# Redesigning a minibinder against a Micrococcaceae DNA primase/nucleoside triphosphatase C-terminal domain-containing protein

Target sequence: MATSHFQQFLDQATVFDPSSDGALGPDCLYGLYISWAELHGLQPKSDQAFRAGMHRCGIDVRDAKLRMTGPAAADYILCSYPAVA

Starting minibinder: MRNFRKIIKSMSPKNRGIFWFLFYKSPRPGKNLELVEEVARKVFDDEEDIEVYLEFLKLYYEFAKERGLSEFYFDVDELISFLSWLEELENQ

All structures and changes in binding described here are predicted, not measured.

## Step 1: Arg5→Tyr and Trp20→Phe

With Arg5→Tyr and Trp20→Phe, the complex is predicted to form far less readily. In the starting binder, Arg5 of helix 1 lies against target Leu78 and Tyr81 and hydrogen-bonds to their backbone. Trp20 of helix 2 covers target Pro71, Ala74, Asp75 and Leu78, with a hydrogen bond to Asp75. Phenylalanine cannot donate that bond, and tyrosine lacks arginine's flexible reach. Either loss could matter, but the variant has no reliable pose to inspect.

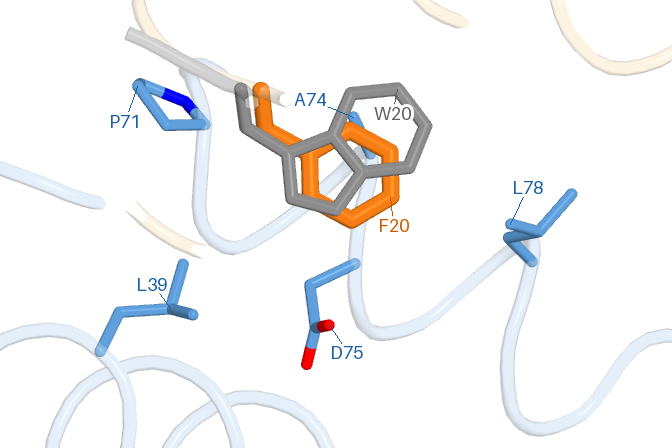
Trp20→Phe near target Pro71, Ala74, Asp75 and Leu78, with the old side chain gray, the new one orange and target residues blue. Dashes in these pictures mark polar contacts in a single prediction; the text counts only contacts that most of the models share.

## Step 2: Gly17→Ser, Trp20→Phe and Leu79→Ile

The variant carrying Gly17→Ser, Trp20→Phe and Leu79→Ile is predicted to be strongly affinity-reducing. Binder Gly17 only grazes target Leu39, while Leu79, in helix 5, rests on target Ala74 and Ile77. No dependable complex emerges. Trp20→Phe is shared with step 1, which raises suspicion without settling anything, so the starting design remains the baseline.

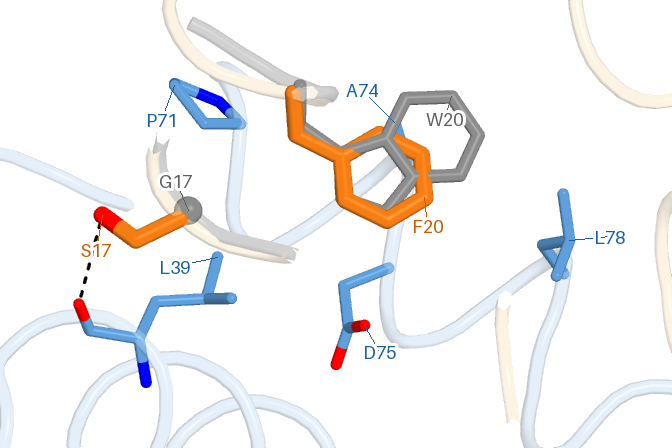
Trp20→Phe and Gly17→Ser with target Leu39, Pro71, Asp75 and Leu78.

## Step 3: Arg5→Trp, Arg16→Asn and Val76→Met

Together, Arg5→Trp, Arg16→Asn and Val76→Met lower predicted affinity sharply. Binder Arg16 forms salt bridges with target Glu38 and Asp75, which neutral asparagine cannot reproduce. Binder Val76 sits against target Met68 and Ile77, where methionine would need more room, and position 5 again trades its arginine for a ring. With the pose uncertain, these effects cannot be separated.

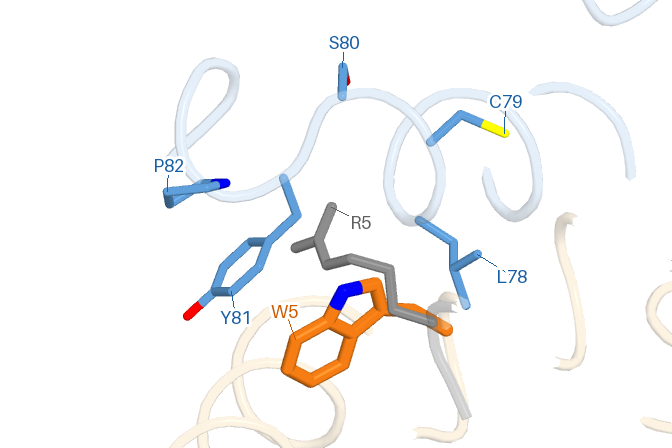
Arg5→Trp, overlaid on the baseline pose, beside target Leu78, Cys79 and Tyr81.

## Step 4: Phe74→Trp and Asp77→Glu

As far as predicted binding goes, Phe74→Trp with Asp77→Glu is beneficial, and the pair enters the baseline. Phe74, in a binder loop, leaned on target Ala74; the larger tryptophan merely brushes Pro71. Binder position 77 makes no lasting contact with either acid.

What changes is the pose. Binder Lys14 now meets target Asp27 and Tyr30, and Ile18 meets Gly31. Meanwhile, binder Pro13 leaves target Glu38, Arg16 loses its salt bridge to the same residue, and Trp20 leaves Pro71. I would infer that the gain comes from reseating helix 2, though which replacement prompts it is unclear.

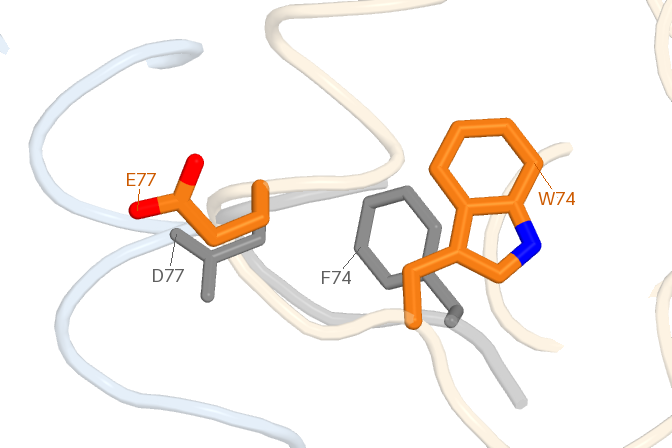
Phe74→Trp and Asp77→Glu, the old binder overlaid on the new pose, with no target residue near enough to draw.

## Step 5: Lys14→Arg, Arg16→Leu and Val43→Thr

When Lys14→Arg, Arg16→Leu and Val43→Thr are modeled, the complex is stabilized, and all three are carried forward. Binder Arg14 keeps a positive charge against target Asp27 but gives up Tyr30. Position 16 has no persistent contact before or after. Thr43, in helix 3, is shaped much like valine and still lies on target Ile34 and Glu38; its hydroxyl may suit that partly polar surface.

Elsewhere, binder Tyr24 gains target Gly70 and binder Leu35 gains target Leu39. That extra packing may explain the improvement, but no single replacement can claim it.

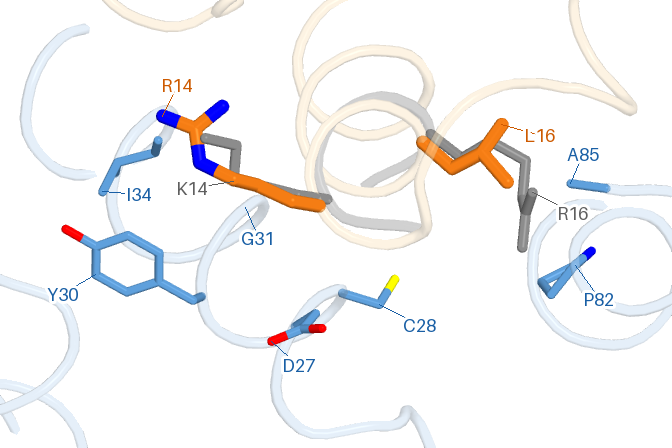
Lys14→Arg and Arg16→Leu with target Asp27, Cys28, Tyr30 and Gly31.

## Step 6: Ser26→Glu and Leu79→Phe

The computed verdict on Ser26→Glu with Leu79→Phe is inconsequential, and the baseline stays. Binder position 26 is in a loop and engages the target in neither form. Phe79 rests on target Ile77 just as leucine does, suggesting that this spot accepts a larger hydrophobic group without rewarding it.

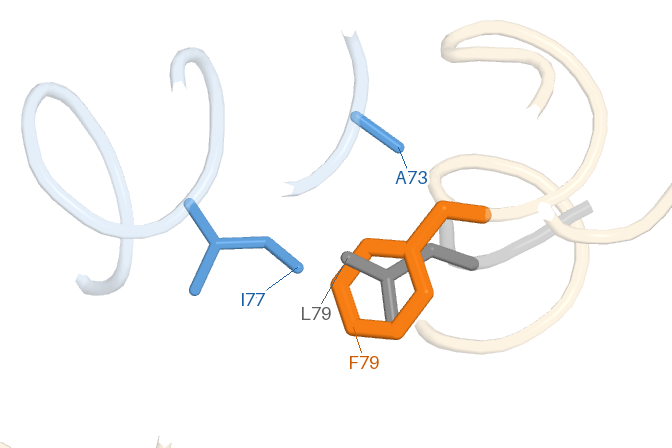
Leu79→Phe beside target Ala73 and Ile77.

## Step 7: Pro13→Ser, Leu16→Arg and Phe21→Arg

Upon Pro13→Ser, Leu16→Arg and Phe21→Arg, the modeled complex forms much less readily. In the baseline, binder Phe21 nestles among target Ala13, Leu32, Ser35, Trp36 and Met68, a largely nonpolar pocket. Arg21 reaches only Pro71, in a different pose.

Binder Ser13 now hydrogen-bonds to the backbone of target Glu38, whereas proline skimmed Asp27 and Cys28, and Arg16 recovers its salt bridges to Glu38 and Asp75. These polar contacts look attractive, but apparently cannot make up for what is lost, most conspicuously the filled pocket.

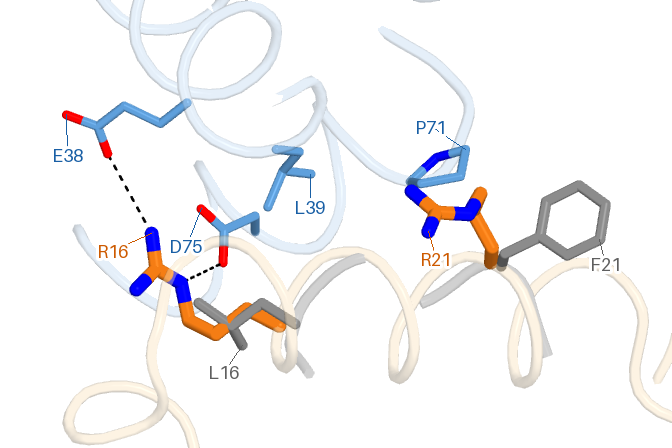
Phe21→Arg and Leu16→Arg, the old binder overlaid on the new pose, with target Glu38, Leu39, Pro71 and Asp75.

## Step 8: Pro13→Ser and Arg28→Pro

Pro13→Ser with Arg28→Pro classifies as strongly affinity-reducing in the prediction. The binder adopts another pose, moving position 13 from a glancing contact with target Asp27 and Cys28 to an equally faint one with Glu38 and Leu39. Binder residue 28 has no stable contact either way, so contacts explain little. Proline might restrict that loop and disturb how the helices assemble.

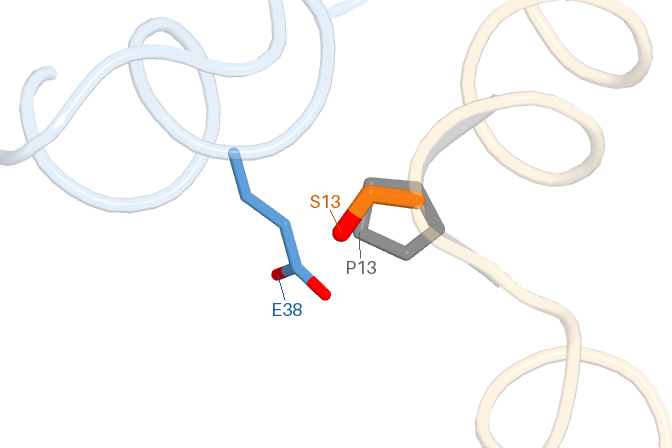
Pro13→Ser, the old binder overlaid on the new pose, near target Glu38.

## Step 9: Leu16→Arg and Ser84→Pro

Here, Leu16→Arg and Ser84→Pro greatly lower predicted affinity. Neither binder position holds the target in the baseline, and the variant cannot be placed with confidence. Arginine at 16 was compatible with the step 4 complex, so I would suspect Pro84, which removes a backbone hydrogen-bond donor within helix 5.

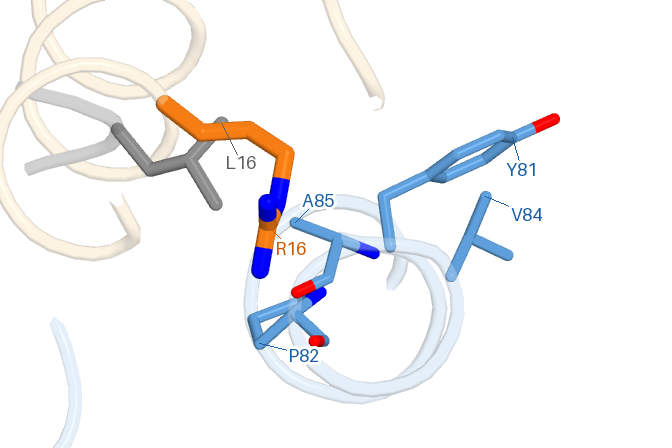
Leu16→Arg, overlaid on the baseline pose, near target Tyr81, Pro82, Val84 and Ala85.

## Step 10: Phe21→Arg and Leu79→Phe

For predicted binding, Phe21→Arg with Leu79→Phe is detrimental. The pose changes, and binder Arg21 again abandons the pocket for target Pro71, while Phe79 touches Ala74 as well as Ile77. Since Leu79→Phe was tolerated in step 6, Arg21 is the likelier cause. Burying a charge among leucine, tryptophan and methionine would be costly.

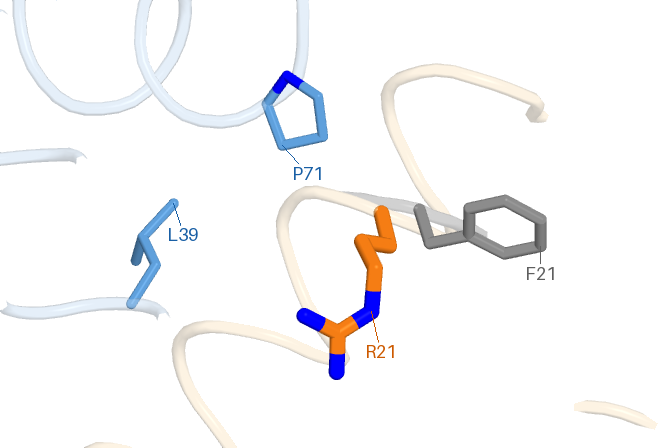
Phe21→Arg, the old binder overlaid on the new pose, with target Leu39 and Pro71.

## Step 11: Pro13→Ser, Lys58→Ser and Leu79→Phe

With Pro13→Ser, Lys58→Ser and Leu79→Phe modeled, the complex is essentially unaffected, and none is adopted. Binder Ser13 sits more snugly against target Asp27 and Cys28 than proline does, Phe79 keeps Ile77, and position 58 in helix 4 remains uninvolved. Serine at 13 can thus be tolerated, which points toward its companion replacements in steps 7 and 8.

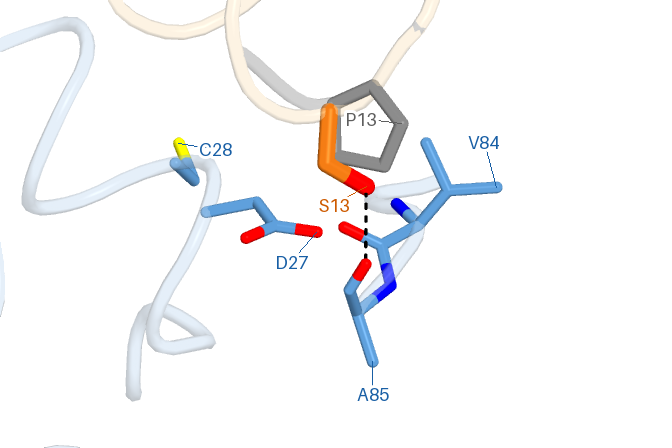
Pro13→Ser beside target Asp27 and Cys28.

## Step 12: Ile8→Gly, Lys9→Ile and Gly17→Thr

The prediction for Ile8→Gly, Lys9→Ile and Gly17→Thr is severely detrimental. Binder Gly17 lies lightly against target Cys28, Gly31, Leu32 and Ser35, where a branched side chain might hold the helices apart. Positions 8 and 9 no longer contact the target consistently in the baseline, but glycine could weaken helix 1. No trustworthy pose is available to distinguish these explanations.

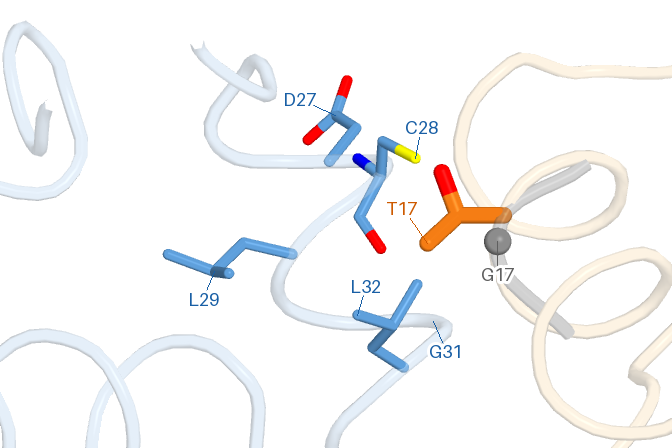
Gly17→Thr, overlaid on the baseline pose, facing target Cys28, Gly31 and Leu32.

## Step 13: Ile18→Ser and Val39→Asp

After Ile18→Ser and Val39→Asp, the complex is expected to form far less readily. Binder Ile18 covers target Gly31 and Ile34, and Val39 in helix 3 lies against target Glu38 and Leu39. Both sets of contacts disappear as the binder takes a different pose. Serine offers little nonpolar surface, and aspartate would put a negative charge beside Glu38, so both plausibly contribute.

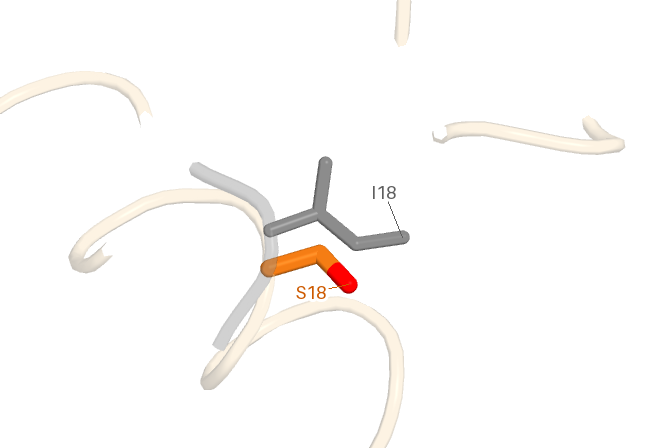
Ile18→Ser, the old binder overlaid on the new pose, with no target residue close enough to show.

## Step 14: Gly17→Lys, Phe21→Glu and Leu79→Ala

The combination of Gly17→Lys, Phe21→Glu and Leu79→Ala is computed to be heavily affinity-reducing. There is no convincing pose. In the baseline geometry, binder Lys17 would crowd the target helix around Gly31, Glu21 would carry a charge into the nonpolar pocket, and Ala79 would offer less surface to target Ile77. Any of these could be responsible.

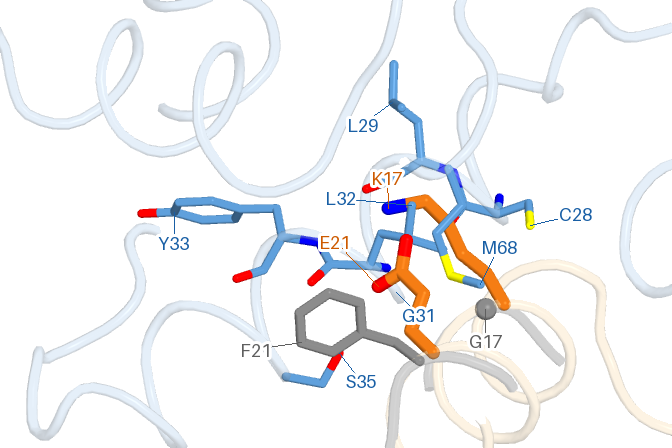
Phe21→Glu and Gly17→Lys, overlaid on the baseline pose, with target Gly31, Leu32, Ser35 and Met68.

## Step 15: Arg5→Val and Trp20→Phe

In the model, Arg5→Val and Trp20→Phe lower affinity drastically. In the current baseline, binder Arg5 lies on target Tyr81, and Trp20 on Ile77 and Leu78. Both replacements shorten the side chain, and the binder's placement becomes uncertain. Trp20 has no hydrogen bond to the target in this baseline, so if it matters here, its broad ring is the likelier reason.

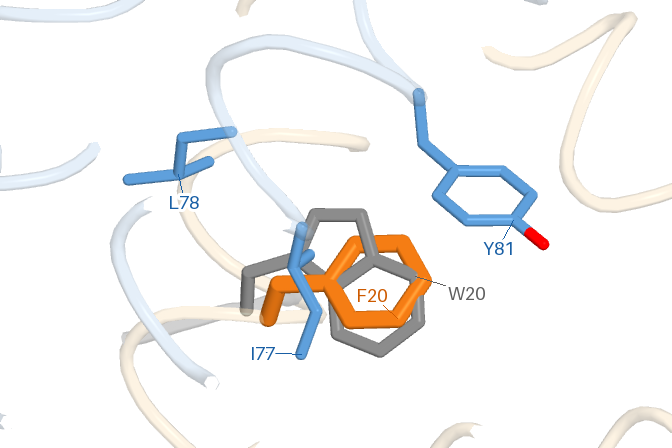
Arg5→Val's companion, Trp20→Phe, overlaid on the baseline pose beside target Ile77, Leu78 and Tyr81.

## Step 16: Arg5→Ile, Lys9→Gln and Phe21→Met

Where predicted binding is concerned, Arg5→Ile, Lys9→Gln and Phe21→Met are highly detrimental. Binder Ile5 retains target Tyr81, and Gln9 newly grazes Leu78, Cys79 and Tyr81. But the pose shifts, Met21 exchanges the pocket for Pro71, and binder Leu35 loses target Leu39. Methionine is uncharged, so hydrophobicity alone may not suffice at 21; the pocket may need a rigid ring.

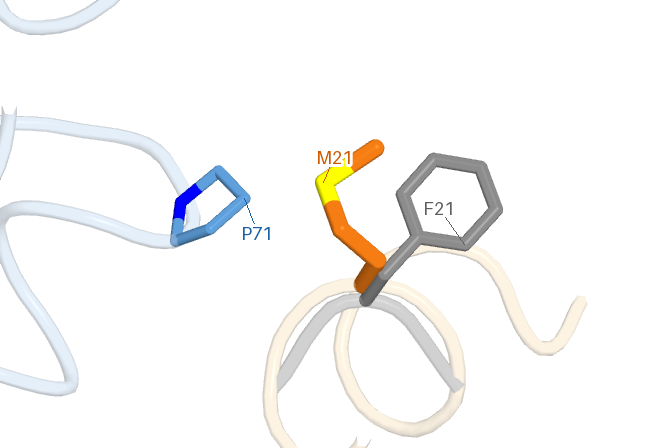
Phe21→Met, the old binder overlaid on the new pose, near target Pro71.

## Step 17: Lys9→Met, Phe21→Arg and Val76→Pro

When Lys9→Met, Phe21→Arg and Val76→Pro are modeled, the complex is greatly destabilized. Binder Lys9 has no regular contact to lose, but the pocket is again deprived of phenylalanine. Binder Val76 rests on target Ala72, Ala73 and Tyr76, and proline there could distort helix 5. These remain inferences, as no credible pose results.

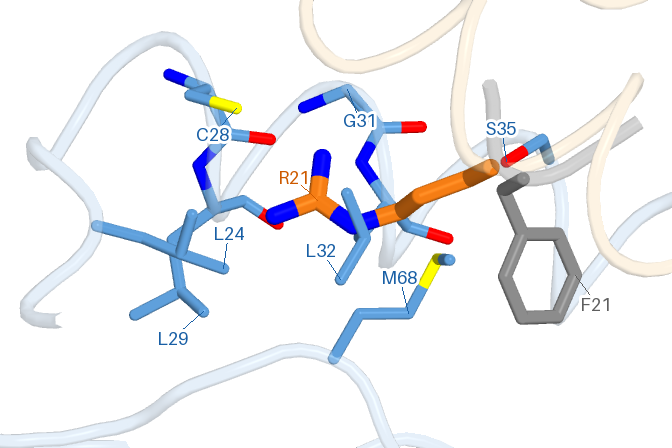
Phe21→Arg, overlaid on the baseline pose, among target Leu32, Ser35 and Met68.

## Step 18: Arg14→Tyr, Ile18→Met and Thr43→His

For Arg14→Tyr, Ile18→Met and Thr43→His, the computed verdict is strongly detrimental. Binder Tyr14 removes the positive charge next to target Asp27. Met18 and His43 replace compact, branched side chains that flank target Ile34 and also meet Gly31 and Glu38, respectively. A poorer fit is plausible, though the variant gives no reliable pose to confirm it.

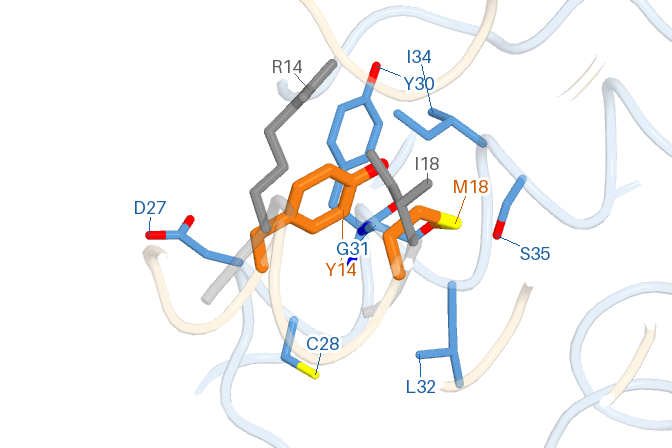
Ile18→Met and Arg14→Tyr, overlaid on the baseline pose, with target Asp27, Gly31 and Ile34.

## What this target wants from a binder

The best design is the step 5 baseline, carrying Lys14→Arg, Arg16→Leu, Val43→Thr, Phe74→Trp and Asp77→Glu. It is predicted to bind far better than the starting design, with a confidently modeled interface.

Final sequence: MRNFRKIIKSMSPRNLGIFWFLFYKSPRPGKNLELVEEVARKTFDDEEDIEVYLEFLKLYYEFAKERGLSEFYWDVEELISFLSWLEELENQ

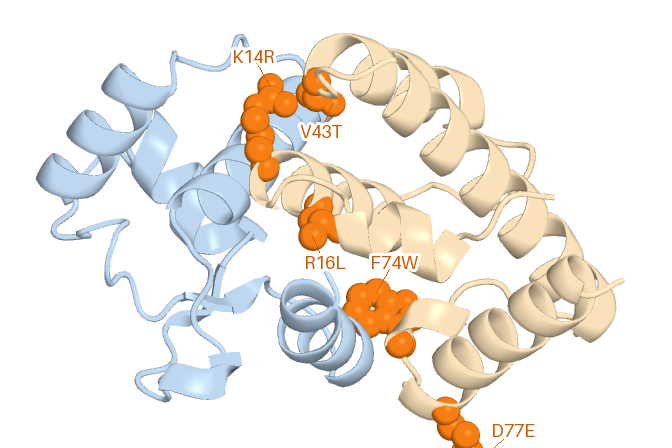
The final complex, with the target pale blue, the binder pale orange and side chains differing from the start as orange spheres.

The predictions favor an interface centered on binder helix 2. Phe21 fills the pocket lined by target Ala13, Leu32, Ser35, Trp36 and Met68, and every variant lacking it fares worse. Around it, they favor glycine at 17, a branched hydrophobic residue at 18, a positive side chain at 14 beside target Asp27, and the broad ring of Trp20 on target Ile77 and Leu78. Binder Leu22 adds contact with target Ser35, and Tyr24 with Met68, Gly70 and Pro71.

On one flank, binder Leu35, Val39, Lys42 and Thr43 cover target Ile34, Glu38 and Leu39, with compact, uncharged residues apparently preferred at 39 and 43. On the other, hydrophobic Val76, Leu79, Ile80 and Leu83 line the target helix from Ala72 to Tyr81, with Arg5 also on Tyr81. Position 79 accepts leucine or phenylalanine.

Because replacements always came in groups, these preferences are inferred. The predictions argue against charge at binder position 21, side chains at 17, an acid facing target Glu38, and proline in helix 5 or at loop position 28. They also argue against trading the nonpolar packing of helix 2 for salt bridges.